Engineer: The target is a DUF3224 domain-containing protein from Eubacteriales.

Target sequence: MDGTFHVTLGTPIGPQRGTITFVDNNGSLSGTIRAMGETNDFTGSSNGNTFRISGVLNAGFLRIRYTAQGTVSGNTLRGTATTSAGVFQMSGTKTG

Starting antibody Fv, numbered sequentially along each chain (H: for heavy, L: for light, no prefix for target residues): VH: QVQLQQPGTDLVKPGASVKLSCKASGYTSTIAEIHWVKQRPGQGLEWIGNIFTVNGNINQNEKFKNKATLTVDKSSSTAYMHLSSLTSEDSAVYYCAIASPYHVYWGQGTTLTVSS VL: DIVMTQSQKFMSTSVGDRVSVTCKASQNDGDRVAWYQQKPGQSPKALIYSKNKQGSGVPDRFTGSGSGTDFTLTISDVQSEDLTEYFCEQFDGEDWTFGGGTKLEIK

Structure prediction before any mutation:
Amino acid sequence: MDGTFHVTLGTPIGPQRGTITFVDNNGSLSGTIRAMGETNDFTGSSNGNTFRISGVLNAGFLRIRYTAQGTVSGNTLRGTATTSAGVFQMSGTKTG
Amino acid sequence: QVQLQQPGTDLVKPGASVKLSCKASGYTSTIAEIHWVKQRPGQGLEWIGNIFTVNGNINQNEKFKNKATLTVDKSSSTAYMHLSSLTSEDSAVYYCAIASPYHVYWGQGTTLTVSS
Amino acid sequence: DIVMTQSQKFMSTSVGDRVSVTCKASQNDGDRVAWYQQKPGQSPKALIYSKNKQGSGVPDRFTGSGSGTDFTLTISDVQSEDLTEYFCEQFDGEDWTFGGGTKLEIK
């Protein structure tokens, strides 16, 4: 599951864009999310085409804990992000 | 202009309960998270928990699990904190706060005095 | 839970000085450290977020720094209105924890 994806998260205040970079070591996922001018680490796991990651995003004075899960099929990422504010749909495309 | 309105003082007897309010005005986000913070006289700040206006979801400091109950009335943009079984240890200033990407907005605090 | 420790409860300084307030986290949780100022009888005011980024409208003399578990708020050219209390804090999306506070006093 190694690679970088441009992603869009559908939220009540409009689409939020960012990038996810996965580093896959035999099903142990790590990587970074770049969004809202900040870069934050995550950890997680993969199983075949599926992923589950968790972390905390910094957005200025906001600190947002999330779990995201979904699938990567070819160059397409689809999934959901779960936060205390709700569950949001996520989609993306691979850039490299 | 975001404003958080809290009553200035409340005086209650030991063993009673109290419901503190925090009314938000001027806040336009539908996903506000409202925090509650305790400060005893001459002491530091202690986080009690938060509540999300969109769904009523709560994160709470385990220390306050049996002391404080957080609710929100979405139609009035008012958060509430119910404190039960009051003792002198509950005498403090109680703040509400909303974090945004650019600012943290604080109420002026409610001074709660628990005295016979 | 992360514990935020400010080992100095009081520090003496003079107007015009440079002073550094320190804070230690019990574990590394990225750059999720912020600094607050609180004047007597007032609510807290946010100064610094994400370890080293200034909040809106915060004077340039307030700067944040740190690495790992050690964090510093530096006040250059201390003004009389800065002689008050400062708290570090950390929030990981589920637990918000504050340091015990450091009061700056006139020397």

Analyst: Every structure and every change in binding here is a prediction, not a measurement.

Engineer: What does H:F52I, in CDR-H2, do?

Analyst: It ranks worse than the starting design, which remains the parent. Isoleucine still lies against the target's loop residues Ser84 and Ala85, as phenylalanine does. However, H:Asn59 loses its hydrogen bond to Ser84, and L:Glu94 loses its packing and salt bridge with Arg65. The smaller, branched side chain may seat the binder differently.

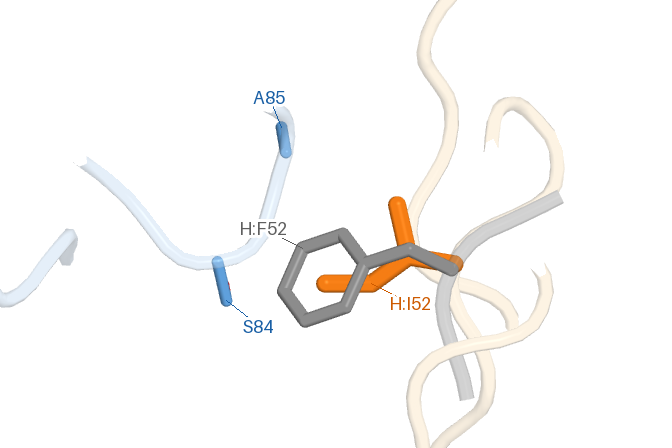
H:F52I is shown with the old side chain in gray, the new one in orange, and target Ser84 and Ala85 in blue. Here and below, any dashes link polar atoms that lie close in one sampled model; a bond that most other predictions lack is treated as absent in the text.

Engineer: And L:R32Y, in CDR-L1?

Analyst: That is a large predicted loss. The parent's arginine rests against the target's strand residues Val56, Asn58 and Arg63, and hydrogen-bonds to Asn58 and the Val56 backbone. Tyrosine keeps the packing with Asn58 and Arg63 and a backbone hydrogen bond to Arg63, but loses Val56 and the bond to Asn58. Arginine's reach and multiple hydrogen-bond donors probably matter here.

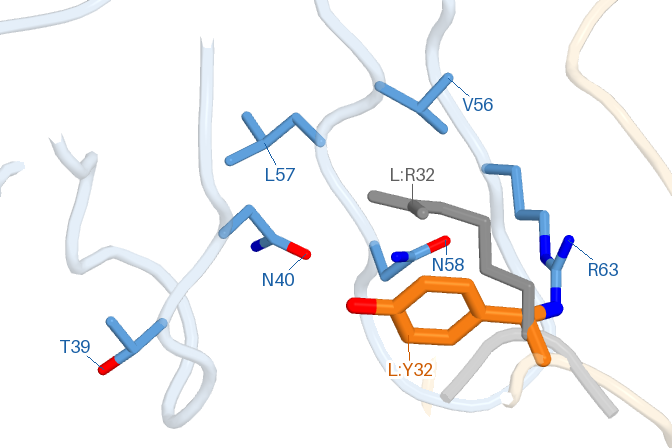
L:R32Y is shown with nearby target residues, including Val56, Asn58 and Arg63.

Engineer: How does H:P101H fare in CDR-H3?

Analyst: It ranks better and becomes the parent. Histidine keeps proline's backbone hydrogen bond with target Phe61, and trades contact with Leu62 for Met36, Ala59 and Gly60. H:Ala99 picks up Leu62, H:Ser100 adds a backbone-to-backbone bond with Phe61, and L:Lys53 bonds to the Gly37 backbone. The longer side chain and a less constrained backbone may both help CDR-H3 fit around the target's Phe61 loop.

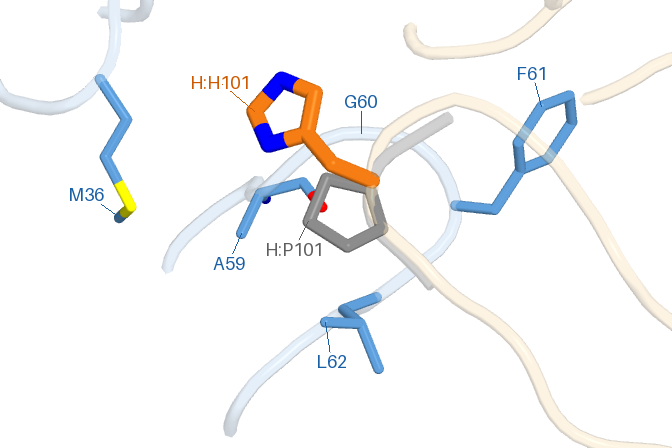
H:P101H is shown with target Met36, Ala59, Gly60, Phe61 and Leu62.

Engineer: With H:His101 in place, what about L:E94D in CDR-L3?

Analyst: By the model, that design is much less likely to bind. Glutamate lies along target Arg65 and forms a salt bridge with it, whereas aspartate hydrogen-bonds to Ser84 instead. L:Arg32 also ends up near the similarly charged Arg63. Aspartate has the same charge as glutamate but one carbon fewer, so the likely problem is reach.

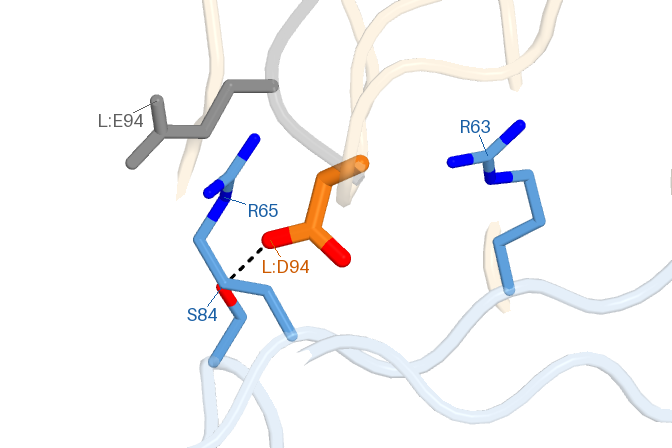
L:E94D is shown near target Arg63, Arg65 and Ser84, with the old binder laid onto the new pose.

Engineer: What happens with L:D92Y, in the same loop?

Analyst: It ranks far worse. Aspartate holds target Arg65 through a salt bridge and a backbone hydrogen bond, while tyrosine finds no lasting contact. CDR-H3 also loses contacts, including the bond from H:Ser100 to Phe61. A bulky, neutral ring seems a poor substitute for a small acid facing an arginine.

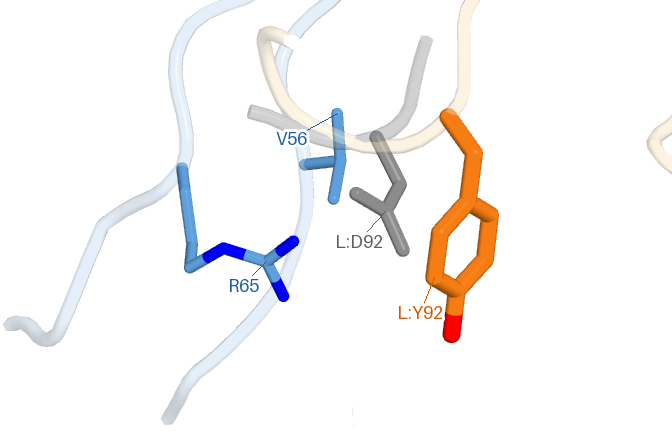
L:D92Y is shown beside target Val56 and Arg65.

Engineer: And its neighbor, L:F91Q?

Analyst: The model predicts a large loss. Phenylalanine leans against target Arg63. Glutamine keeps that contact and adds hydrogen bonds to Arg63 and the Phe61 backbone, but L:Arg32 lets go of Val56, and L:Gly30 loses a backbone bond to Asn58. The new polar contacts apparently do not compensate for losing the ring and those CDR-L1 interactions.

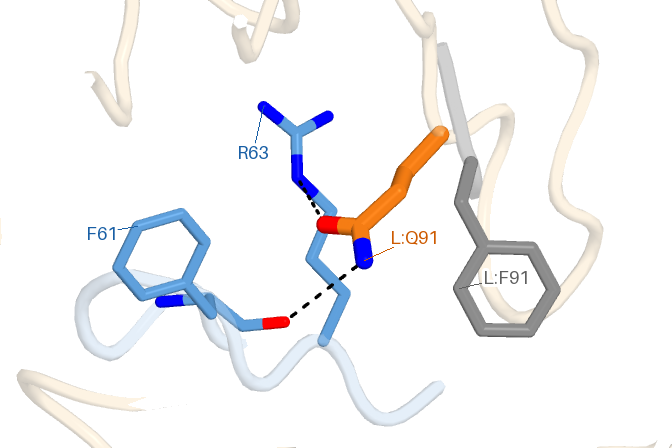
L:F91Q is shown with target Phe61 and Arg63.

Engineer: What does H:E33D do in CDR-H1?

Analyst: It ranks worse than the parent. Glutamate only grazes target Leu62, and aspartate has no consistent partner. Elsewhere, H:Val54 leaves Ala85 and L:Gly30 loses its bond to Asn58. The residue's own contacts explain little, so the effect may be indirect.

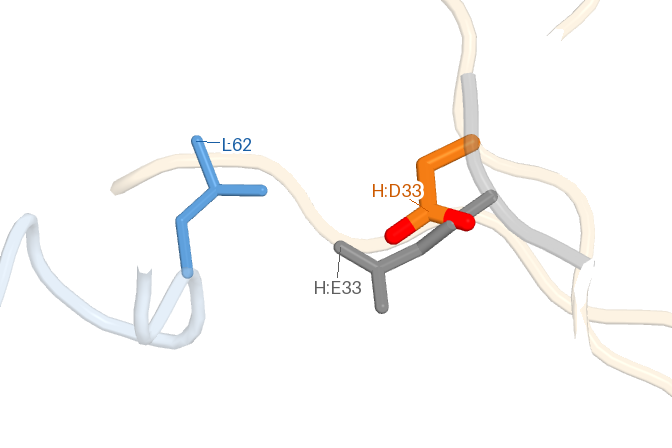
H:E33D is shown near target Leu62.

Engineer: How about the framework mutation L:Y49I?

Analyst: Binding becomes far less likely, by the model. The parent's tyrosine sits against Gly60 and Phe61 in the target's loop. With isoleucine, the binder cannot be placed reliably, so there are no new contacts to interpret. A broad ring may give that loop support that a branched aliphatic side chain cannot.

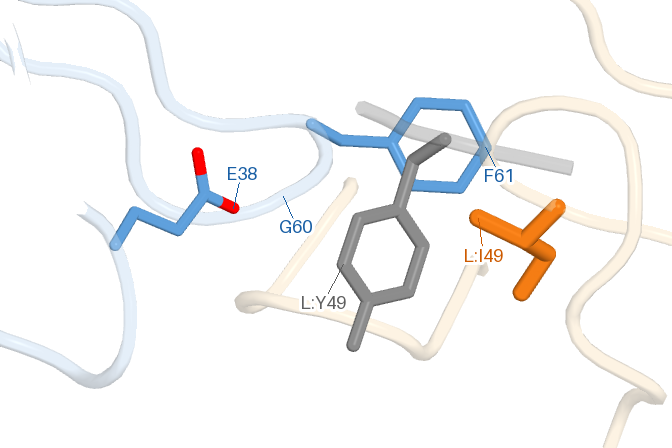
L:Y49I is shown with target Glu38, Gly60 and Phe61.

Engineer: And L:Y49E at the same position?

Analyst: That also ranks far worse, and again no dependable arrangement of the complex emerges. Glutamate would put a charge beside the hydrophobic Phe61 and might repel target Glu38. Since neutral isoleucine fares badly too, the simpler inference is that both designs miss the tyrosine's packing.

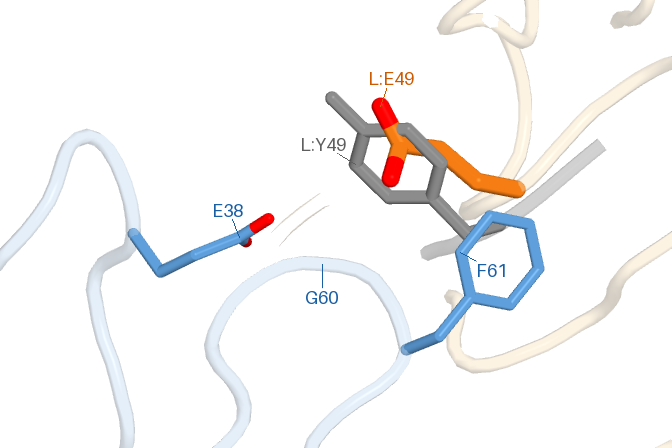
L:Y49E is shown alongside target Glu38, Gly60 and Phe61.

Engineer: Back in CDR-L3, what comes of L:F91L?

Analyst: A large predicted loss. Leucine contacts target Phe61 in place of Arg63, and L:Arg32 now sits close to Arg63's positive charge. H:Ile31 gains contact with Ile13, but CDR-H3 loses interactions with Gly60, Phe61 and Leu62. Neither glutamine nor leucine substitutes for phenylalanine, which suggests that a flat aromatic face suits Arg63.

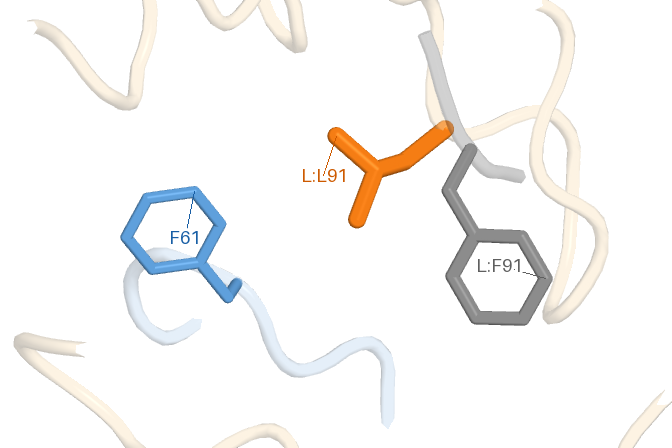
L:F91L is shown near target Phe61, with the old binder laid onto the new pose.

Engineer: What about H:F52W, in CDR-H2?

Analyst: That is a predicted gain, and it joins H:P101H in the parent. Tryptophan keeps phenylalanine's contacts with target Ser84 and Ala85, reaches Pro12, and hydrogen-bonds to Ser84. The design does give up the H:Ala99 contact with Leu62 and the L:Gly30 bond to Asn58. Taken with the isoleucine result, this suggests that the site favors a large aromatic surface, and tryptophan's ring also offers a hydrogen-bond donor.

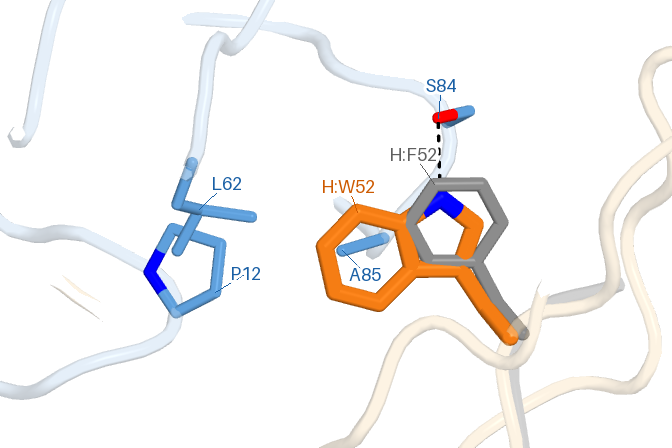
H:F52W is shown with target Pro12, Leu62, Ser84 and Ala85.

Engineer: How does L:E94D fare on this new parent?

Analyst: It ranks far worse here too. Aspartate again exchanges glutamate's hold on Arg65 for a hydrogen bond to Ser84. In addition, L:Glu89 loses its salt bridge with Arg63, and L:Asp92 its backbone bond to Arg65. Seeing the same exchange in both parents strengthens the case that side-chain length matters.

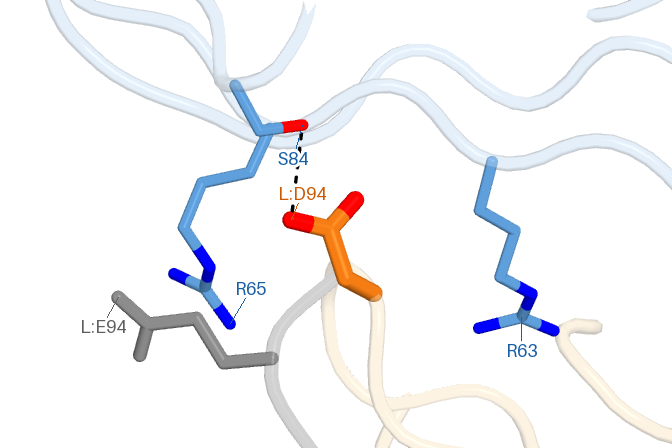
L:E94D is shown with target Arg63, Arg65 and Ser84.

Engineer: And L:D92Y on this parent?

Analyst: The predicted loss is again large. The salt bridge and backbone bond to Arg65 disappear, and tyrosine merely brushes Arg63. H:Trp52 also loses its Pro12 contact and its bond to Ser84, so the acid may help position the heavy chain as well.

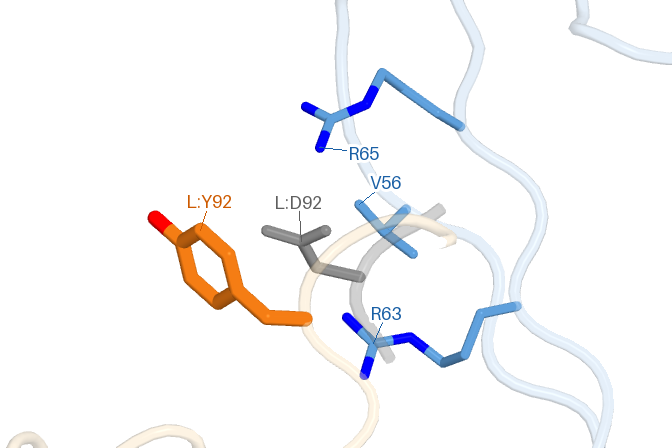
L:D92Y is shown with target Val56, Arg63 and Arg65.

Engineer: What does H:S100I do in CDR-H3?

Analyst: It makes the design much less likely to bind, by the model. Serine's backbone pairs with that of target Phe61, while isoleucine loses this bond and hardly reaches Leu62. The binder shifts, and H:Trp52 meets Ile64 while losing Pro12 and its bond to Ser84. A bulky, beta-branched side chain may prevent the loop shape that the backbone pairing needs.

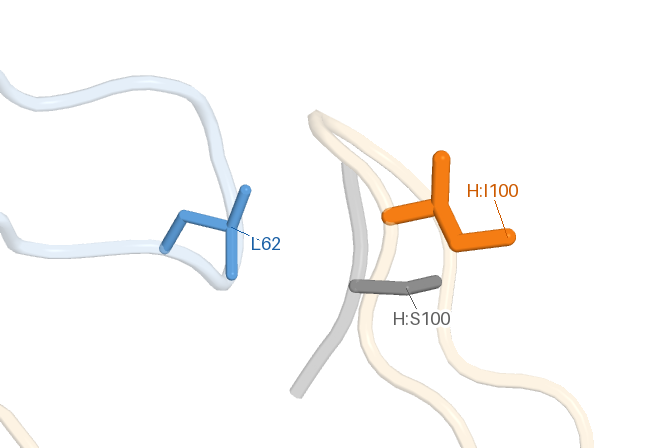
H:S100I is shown beside target Leu62.

Engineer: How about H:N55S, in CDR-H2?

Analyst: It ranks worse. Serine hydrogen-bonds to the backbone of target Ser84, as asparagine does, but H:Trp52 loses its own bond to Ser84 and H:Val54 comes away from Ala85. The shorter side chain may keep its bond at the expense of its neighbors' fit.

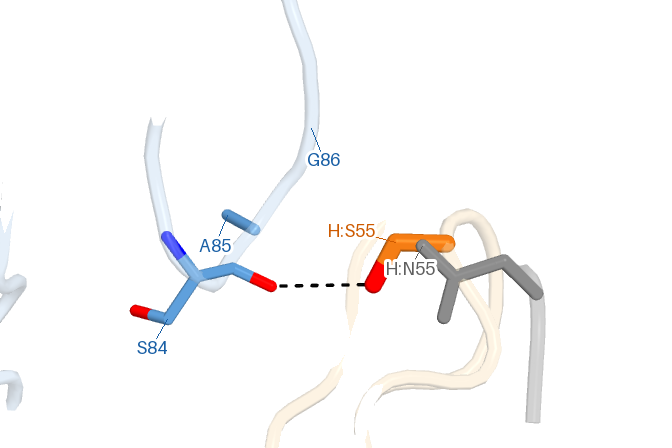
H:N55S is shown with target Ser84, Ala85 and Gly86.

Engineer: And H:V54N, next door?

Analyst: The ranking is essentially unchanged, and the parent keeps valine. Its nonpolar contact with target Ala85 gives way to a hydrogen bond from asparagine to the Ala85 backbone, and H:Asn55 bonds to that backbone too. The two ways of engaging the loop appear roughly equivalent.

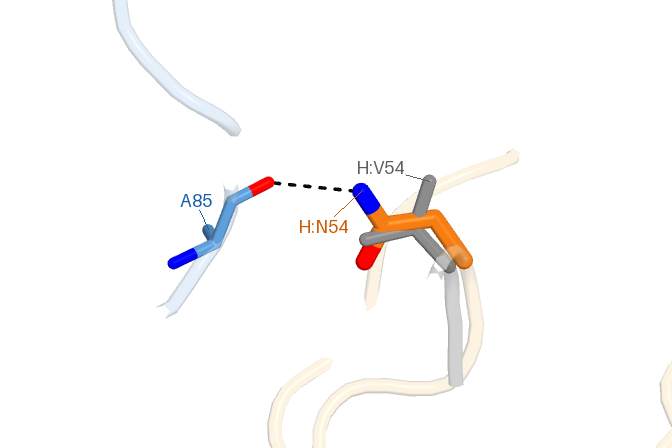
H:V54N is shown next to target Ala85.

Engineer: What happens with L:G93T, in CDR-L3?

Analyst: The model gives a large loss. Glycine and threonine both only skim target Arg63 and Arg65, so direct contacts do not explain it. Farther off, H:Trp52 loses its packing with Pro12, H:His101 with Gly60, and L:Arg32 with Val56. Glycine may permit a turn between L:Asp92 and L:Glu94 that threonine distorts.

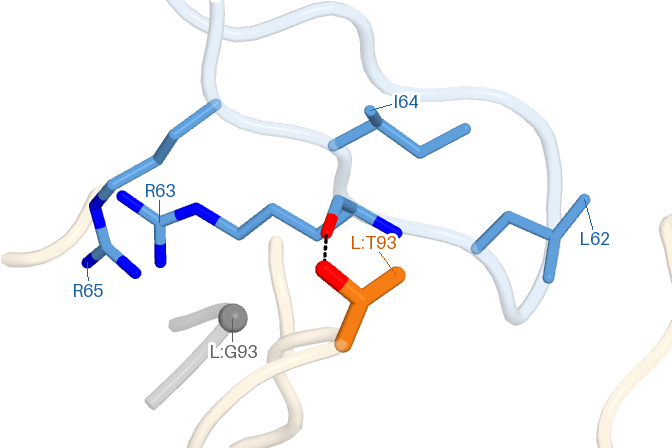
L:G93T is shown near target Leu62 through Arg65, with the old binder laid onto the new pose.

Engineer: And H:H103I, in CDR-H3?

Analyst: It ranks far worse than the parent. Neither side chain has more than a glancing contact with target Phe61. Yet H:Ala99 and H:Ser100 lose their interactions with Phe61, H:His101 leaves Met36, and L:Arg32 nears the like charge of Arg63. Histidine may act by supporting the shape of CDR-H3.

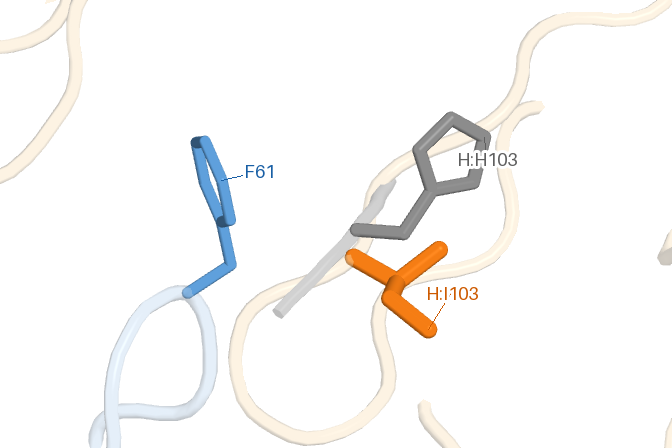
H:H103I is shown near target Phe61.

Engineer: Which design comes out best overall?

Analyst: The one carrying H:F52W/H:P101H. It ranks better than the starting design, and its interface is predicted with confidence.

Its sequence is: VH: QVQLQQPGTDLVKPGASVKLSCKASGYTSTIAEIHWVKQRPGQGLEWIGNIWTVNGNINQNEKFKNKATLTVDKSSSTAYMHLSSLTSEDSAVYYCAIASHYHVYWGQGTTLTVSS VL: DIVMTQSQKFMSTSVGDRVSVTCKASQNDGDRVAWYQQKPGQSPKALIYSKNKQGSGVPDRFTGSGSGTDFTLTISDVQSEDLTEYFCEQFDGEDWTFGGGTKLEIK

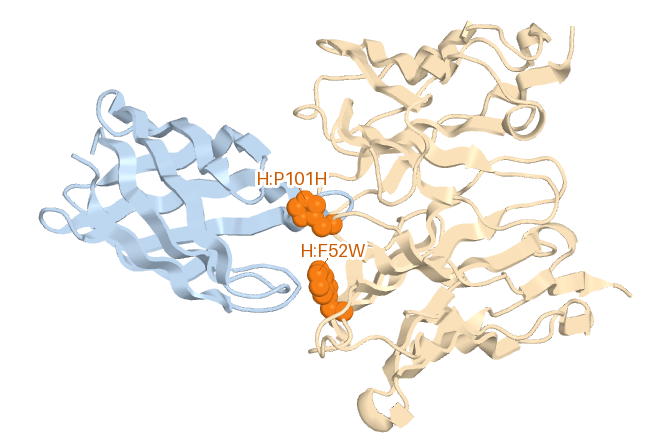
The whole final complex shows the target in pale blue and the binder in pale orange, with the H:F52W/H:P101H side chains as orange spheres.

Engineer: So what does this target want from a binder?

Analyst: The predictions favor enclosing the target's Phe61 loop with aromatic L:Tyr49 and small nonpolar side chains such as H:Ala99, H:Val104 and L:Ala46. H:Ser100 and H:His101 pair with the Phe61 backbone, and the histidine extends to Met36. Nearby, L:Ser50 and L:Lys53 engage Glu38, though no mutation tests them.

Along the target's strands, the predictions favor acids facing the arginines: L:Glu89 at Arg63, and L:Asp92 and the longer L:Glu94 at Arg65. They also favor aromatic L:Phe91 against Arg63, and the long hydrogen-bond donor L:Arg32 at Val56 and Asn58. At the Pro12 and Ser84 loops, they prefer the large ring of H:Trp52 together with H:Asn55, while H:Val54 can give way to asparagine.

They disfavor removing those aromatic rings, shortening H:Glu33, H:Asn55 or L:Glu94, and putting tyrosine in place of L:Arg32 or L:Asp92. They also disfavor beta-branched replacements for H:Ser100, H:His103 and L:Gly93, positions that make little side-chain contact but probably shape the binding loops.